The target is a DUF4364 family protein from Gudongella, or possibly one domain of it. Its site is a largely helical surface with adjoining loops, where hydrophobic side chains lie among polar and charged ones.

Target sequence: MFQGMSEDTALQRLILLKITSSSMSNITNTKISEAAIENFDMNFFQVQQHLSELTESGFLASSKFGGEVTYSITDAGDSILELFKDKLSDQISSLVESLFITSGQLQGADASYFLSETGEYSVDLVLTERGLTIFRLTLSIPDEIQAKKICSNWKLEPSNIFGKIMKIIDPV

Starting design, a 66-residue minibinder: HLTRKEELLIIFEILKEELEIKRQIYIDAIKDGAPPEYTRRARKQYIGLRNFVIFKQELLQAYYGV

Predicted complex (target, then binder):
Amino acid sequence: MFQGMSEDTALQRLILLKITSSSMSNITNTKISEAAIENFDMNFFQVQQHLSELTESGFLASSKFGGEVTYSITDAGDSILELFKDKLSDQISSLVESLFITSGQLQGADASYFLSETGEYSVDLVLTERGLTIFRLTLSIPDEIQAKKICSNWKLEPSNIFGKIMKIIDPV
Amino acid sequence: HLTRKEELLIIFEILKEELEIKRQIYIDAIKDGAPPEYTRRARKQYIGLRNFVIFKQELLQAYYGV
Repeated sequence: MFQGMSEDTALQRLILLKITSSSMSNITNTKISEAAIENFDMNFFQVQQHLSELTESGFLASSKFGGEVTYSITDAGDSILELFKDKLSDQISSLVESLFITSGQLQGADASYFLSETGEYSVDLVLTERGLTIFRLTLSIPDEIQAKKICSNWKLEPSNIFGKIMKIIDPV
Repeated sequence: HLTRKEELLIIFEILKEELEIKRQIYIDAIKDGAPPEYTRRARKQYIGLRNFVIFKQELLQAYYGV
């Protein structure tokens, strides 16, 4: 005898679809899990099970980046979310969207590298807000493939990386 | 005029009809020995729509008891 999905399970899956949709780019398993656990009544195992099932069913697409799994929402996932968006309260929808407003508004997240006189690659990671550089990190990296990967990682998750750095430098 | 439940149920019935069509296309591709690329595409279309219909049914059941 088949048992239907509970309203709690349905809500949890819609929330994860909304989190993934709101990121506007690929988002790591870690960032999805932190958002879900800290802001909604989910534990780590529930999140992993939902992500696995949503991915295998075609509502999320996954890929590996730097050894960590990242996710993006598919057209099918967007369609489900749109059909049932009225089941996400305005409070839930606004909370999810607010988690990623800083990332979306940090549109001056740039990364570049160039071969320097030392024979190594100078990597610049930059965050600009309202025309002002608020963060700049310069690295000397000997391998071009690694330099490219660092730049790609920064462009993928600039606010997550910036936030972790700030927690280390300026803990509150 | 239609309730949200009624709208979703109408869409669901249309999707079930489309799913049966895609199922038959895939079965026929196997029976007829269609080229592998055609059969793989038919399978992907059928399974993708099936997963969508199943998830929508689960959500309808969770929220509306249907």

All structures here are computed, and each outcome reflects a prediction about the interface rather than a measurement of affinity. Every mutant is made from, and compared with, the best design so far, called the template. Mutations are always in the binder.

## Mutant 1: R4E

R4, on the binder's first helix, hydrogen-bonds to the backbone of target L83. With glutamate there, the mutant ranks far lower and has no reliable pose. Glutamate cannot donate that hydrogen bond, and it may be repelled by the target's nearby E82 and D86.

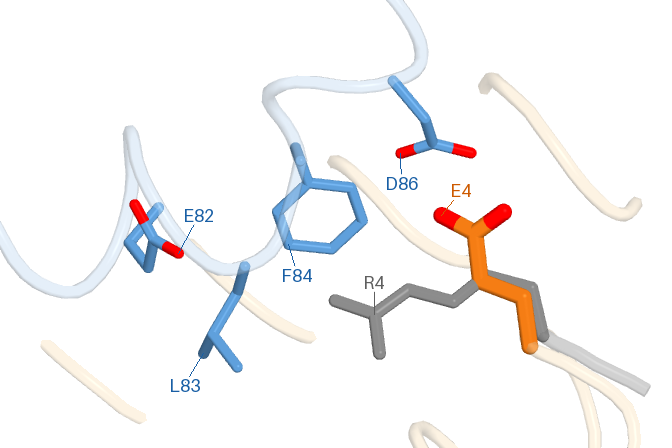
R4E laid onto the template's pose near target E82, L83, F84 and D86, with the old side chain gray, the new one orange and target residues blue. Each close-up shows one of several predicted models, with close polar atoms joined by dashes; the text goes by what most predictions agree on, which may be fewer bonds.

## Mutant 2: A62M/Y63E

On the second helix, A62 grazes target M5, S6, E7 and A10. Y63 packs against target E7, A10, L14 and K87 and hydrogen-bonds to the backbone of L11. The pair comes out far behind in the prediction, with no dependable placement. A charge replacing the ring is a plausible cause, though methionine may also crowd the site.

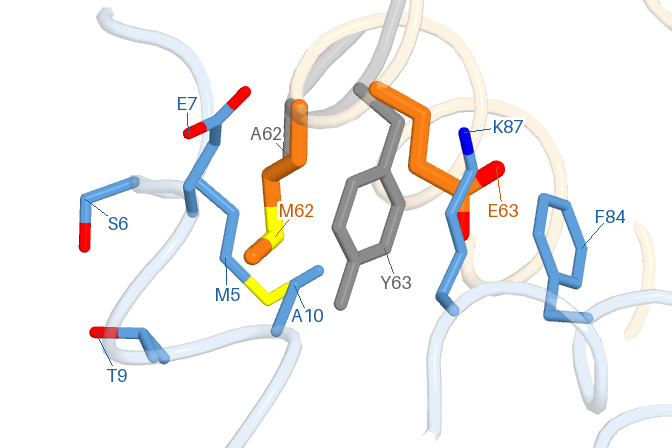
A62M/Y63E laid onto the template's pose near target M5, E7, A10 and K87.

## Mutant 3: F52S

F52, on the second helix, lies against target S79, I80 and L83. Shrinking it to serine is predicted to improve binding, and F52S enters the template. Serine only brushes target F59 and I80. Binder K56 shifts from target F84 to I80, while binder L59 loses touch with I80. The helix may settle differently, but these contacts do not explain the gain.

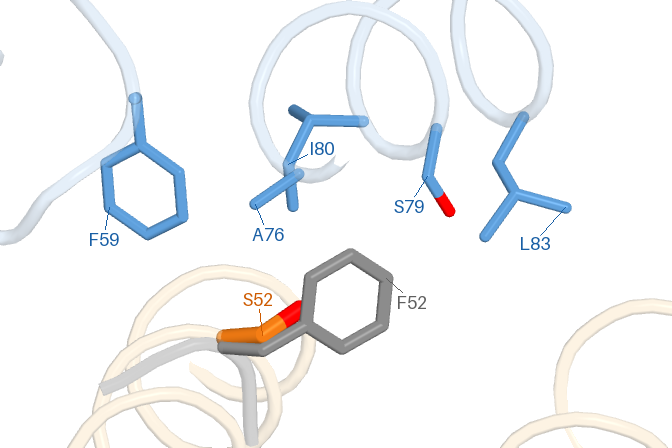
F52S with target F59, A76, S79, I80 and L83.

## Mutant 4: R4E

The same charge reversal now meets the serine-bearing template, where R4 still bonds to the backbone of target L83. Predicted affinity is again far lower, and no trustworthy pose emerges. The change at 52 evidently does not make up for losing this arginine.

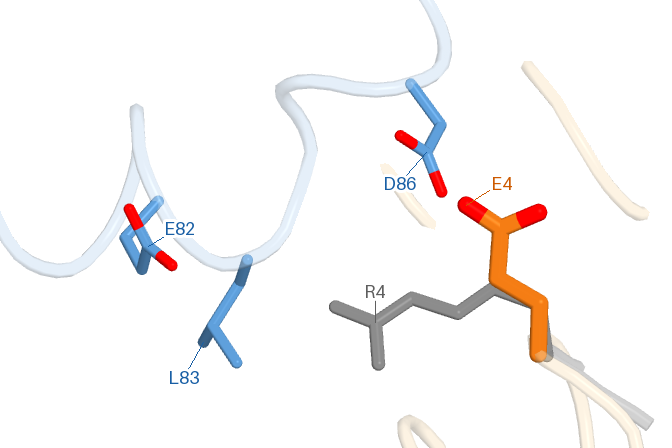
R4E near target E82, L83 and D86.

## Mutant 5: Q61N/Y63F

Q61 makes only glancing contact with target G4 and M5. Y63 sits among target E7, A10, L14 and K87, bonded to the L11 backbone. This mutant ranks higher, and both mutations are carried forward. N61 just reaches target F2. F63 gives up the hydrogen bond but keeps the packing and adds target F84. The ring thus seems to matter more than the hydroxyl, although neither mutation can be credited alone.

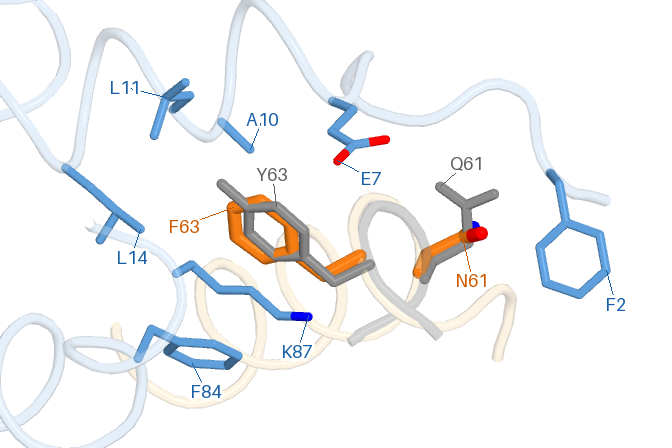
Q61N/Y63F with target F2, E7, A10, L14, F84 and K87.

## Mutant 6: F55W/L59N

Binder F55 nestles among target M5, R13, L54, F59 and I80, and binder L59, a turn along the helix, rests on target A10 and F84. Together the mutations are predicted to impair binding severely, leaving the pose uncertain. Tryptophan may be too large, asparagine too polar for its hydrophobic surroundings, or both.

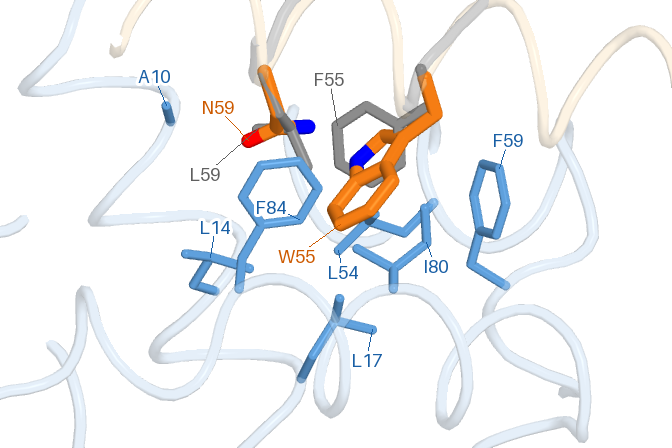
F55W/L59N laid onto the template's pose near target A10, L54, F59, I80 and F84.

## Mutant 7: F55R/L60Q

Here F55, in its mostly hydrophobic pocket, changes along with L60, which leans on target F84. The mutant falls far behind in the prediction and cannot be placed with confidence. Arginine would bring a positive charge close to target R13, and glutamine would weaken the nonpolar cover over F84. Either could account for the loss.

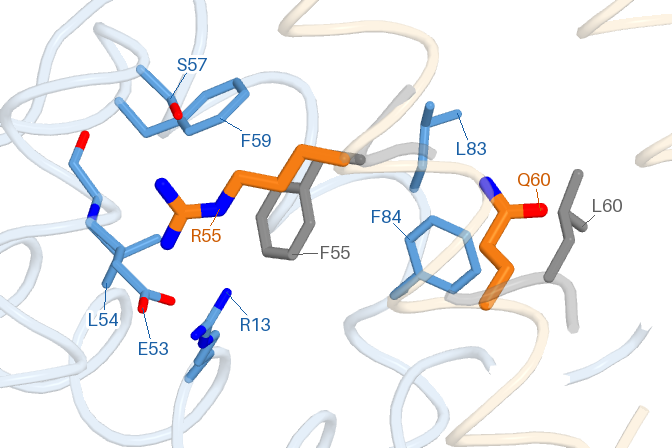
F55R/L60Q laid onto the template's pose near target R13, L54, F59 and F84.

## Mutant 8: E58Q

Binder E58 rests against target M5. Swapping its acid for an amide gives a lower predicted affinity. Q58 still packs on M5, and binder Q57 gains contact with target F2, so the contacts offer no clear reason for the decline.

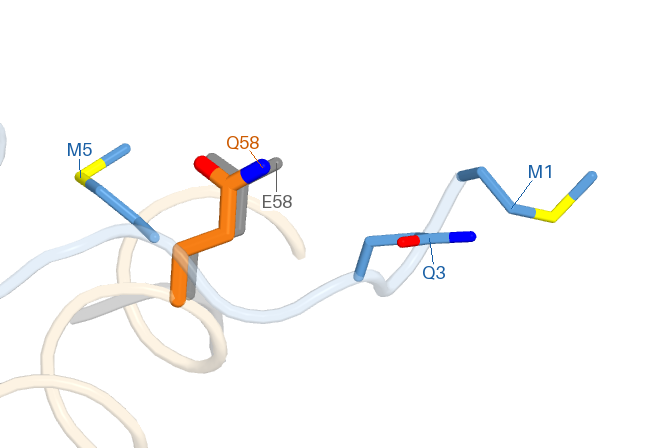
E58Q with target M1, Q3 and M5.

## Mutant 9: E58S/F63Y

E58 lies on target M5, and F63 on target E7, A10, L14, F84 and K87. With the first shortened and the second given back its hydroxyl, the design ranks far lower and lacks a credible pose. Earlier templates accommodated tyrosine, which casts some suspicion on serine, but the two effects are not separated.

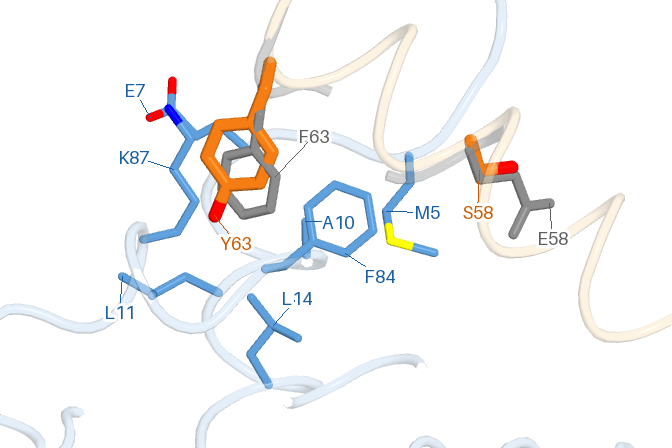
E58S/F63Y laid onto the template's pose near target M5, E7, A10, L14 and F84.

## Mutant 10: N51L/L60W

N51 packs against target S57 and hydrogen-bonds to its backbone, while L60 touches target F84. The mutant comes out behind in the prediction. L51 and W60 keep the same partners, but the hydrogen bond is gone. Nearby, binder K56 gains target F84, binder L59 gains M5, and binder E58 trades M5 for F2. The lost bond or the bulk of tryptophan may outweigh the added packing.

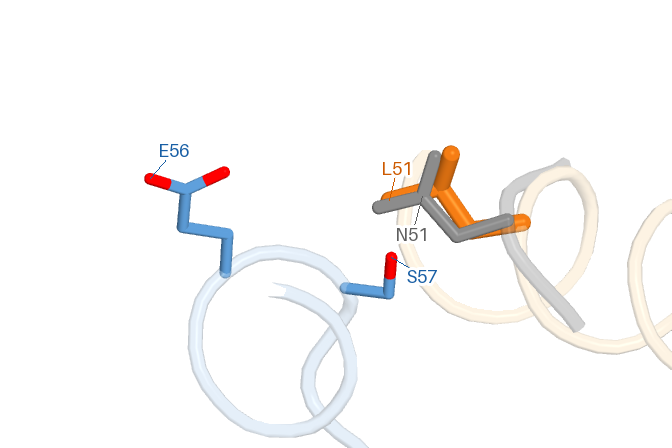
The N51L mutation with target E56 and S57.

## Mutant 11: R4Q

R4, the hydrogen-bond donor to the backbone of target L83, now becomes a neutral amide. The change is predicted to impair binding. Q4 lies against target D86 and no longer makes the bond. Glutamine costs less than glutamate did, suggesting that both reach and charge count at this acidic edge.

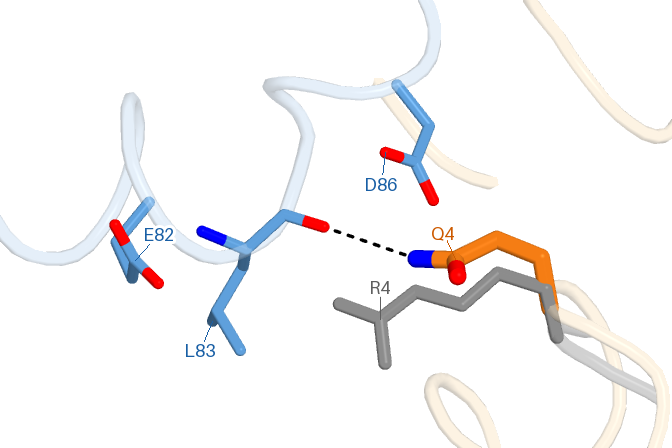
R4Q with target E82, L83 and D86.

## Mutant 12: K56Q

In the current template, binder K56 hydrogen-bonds to target S79 and packs against I80 and L83. Predicted affinity is higher with glutamine, so K56Q joins the template. Q56 retains only the I80 contact. Since the interface gains no packing here, the benefit may come from removing a charge beside hydrophobic residues.

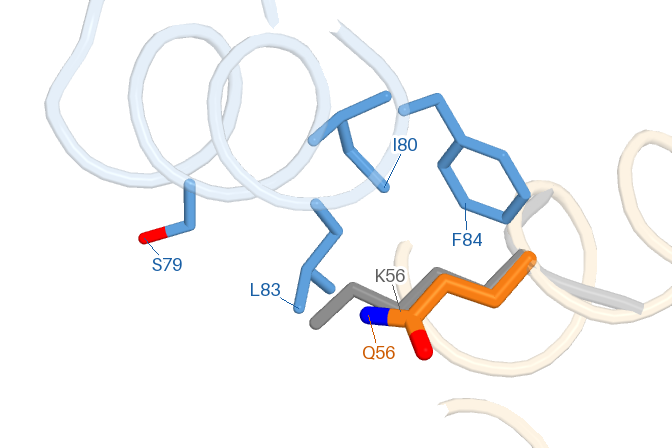
K56Q with target S79, I80, L83 and F84.

## Mutant 13: F55H

Histidine puts a smaller, polar ring where F55 meets target M5, R13, L54, F59 and I80. The mutant ranks far lower. H55 hydrogen-bonds to target R13 and S57 and touches E53, L54 and F59, but leaves M5 and I80. Binder N51 loses its hold on target S57, and binder Y64 switches its hydrogen bond from target K87 to D86. The new polar bonds apparently cannot repay the lost hydrophobic burial and the rearrangement.

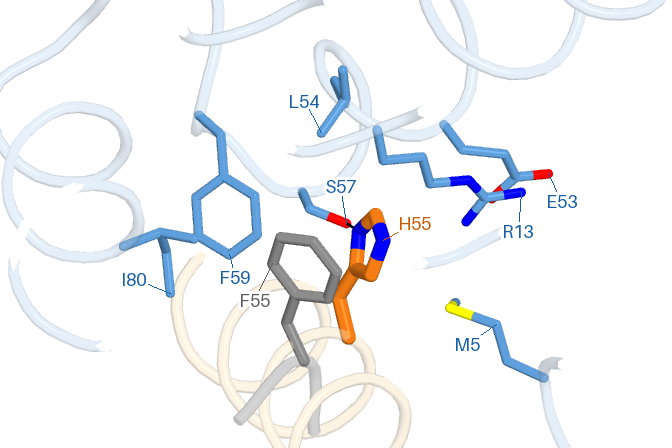
F55H with target R13, E53, L54, S57, F59 and I80.

## Mutant 14: S52F/E58Q

S52 skims target F59, A76 and I80, and E58 contacts target M5. The double mutant ranks about level with the template and is not kept. F52 packs widely, on target F59, A76, S79, I80 and L83, while Q58 stays on M5. Binder Q56 moves from target I80 to F84, and binder L59 regains I80. More contact does not necessarily mean higher predicted affinity.

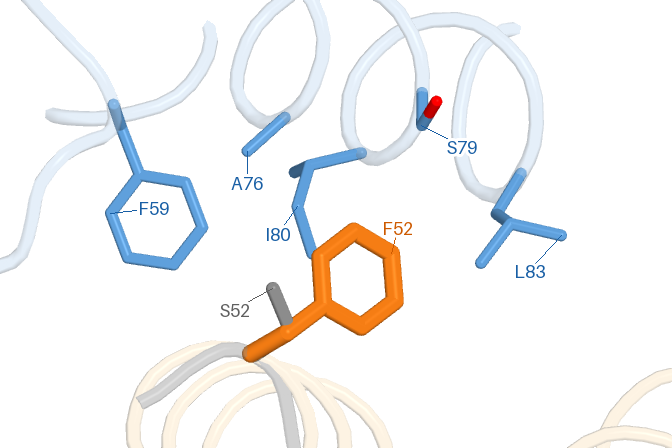
The S52F mutation with target F59, A76, S79, I80 and L83.

## Mutant 15: E58Q

E58, still against target M5, now changes alone in the Q56 template. Predicted affinity is essentially unchanged, and glutamate stays. Q58 preserves the M5 contact. The earlier penalty for this mutation therefore seems to depend on its background. So does the advantage of serine at 52, since the previous mutant differs from this one only by phenylalanine there and fares similarly.

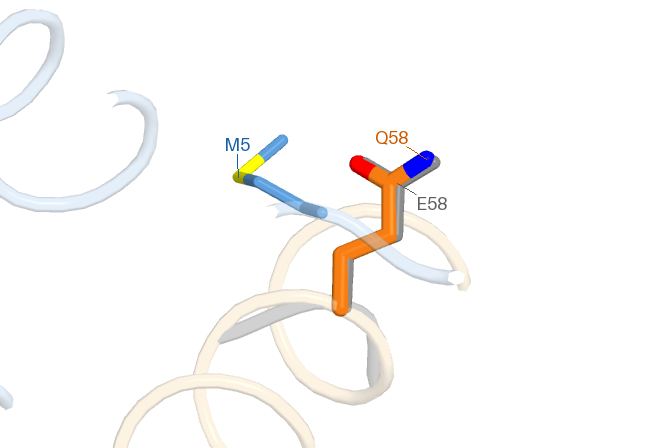
E58Q beside target M5.

## Mutant 16: Q56M

Binder Q56 touches target I80. With methionine, the design comes out neither ahead nor behind in the prediction, and the template stands. M56 packs on target L83 and F84 instead. That such different neutral side chains serve equally well fits the idea that lysine's charge was the drawback.

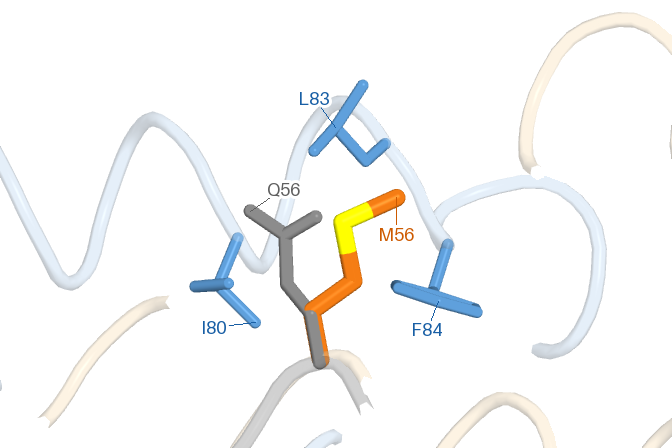
Q56M with target I80, L83 and F84.

## Mutant 17: F55L

Leucine replaces the F55 ring that lies among target M5, R13, L54, F59 and I80. The mutant ranks about the same and is not adopted. L55 contacts only target F59 and I80. Set beside the histidine result, this suggests that the pocket needs hydrophobicity more than aromaticity.

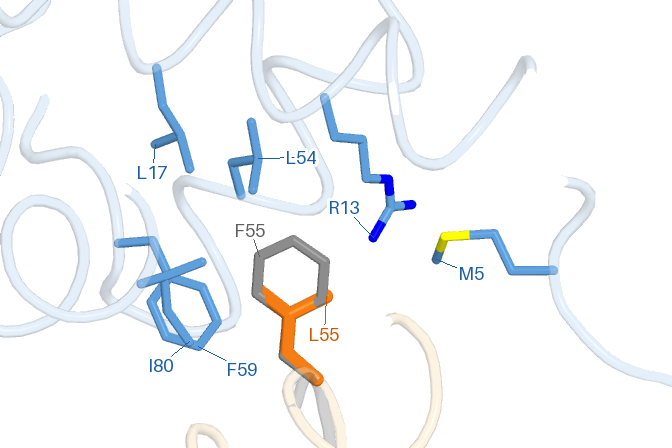
F55L with target M5, R13, L54, F59 and I80.

## The resulting design

The best design is mutant 12, which carries F52S/K56Q/Q61N/Y63F. It ranks far higher than the start, and its interface is predicted with confidence.

Final sequence: HLTRKEELLIIFEILKEELEIKRQIYIDAIKDGAPPEYTRRARKQYIGLRNSVIFQQELLNAFYGV

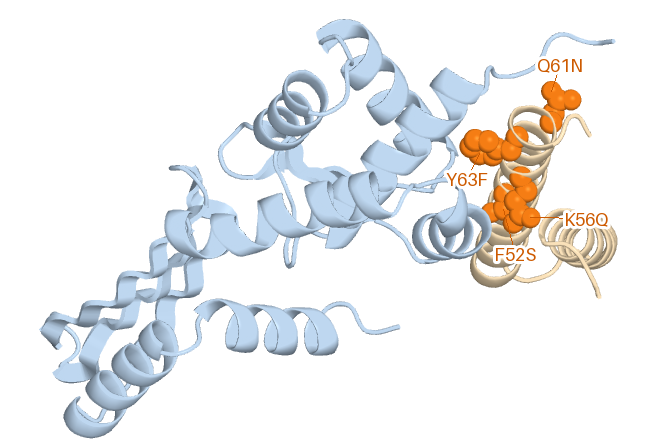
The final complex, with the target pale blue, the binder pale orange and the side chains that differ from the start as orange spheres.

The predictions favor a hydrophobic stripe along the binder's second helix. Position 55 takes phenylalanine or leucine against target F59 and I80. Leucines at 59 and 60 cover target F84, and an aromatic ring at 63, phenylalanine in the best design, reaches target A10, L14 and F84. From the first helix, L8 and I11 add packing on target L83.

Hydrogen bonds border this stripe: binder R4 to the target L83 backbone, binder N51 to the target S57 backbone, and binder Y64 to target K87. Of these, only the arginine is tested alone, and it is clearly preferred. Position 56 favors neutral glutamine or methionine over lysine, serine suffices at 52, and glutamate is the safest choice tried at 58.

The predictions argue against glutamate or glutamine at 4 and histidine at 55. On the weaker evidence of paired mutations, they also discourage tryptophan at 55 or 60, serine at 58, and charged or strongly polar side chains at 55, 59, 60 and 63.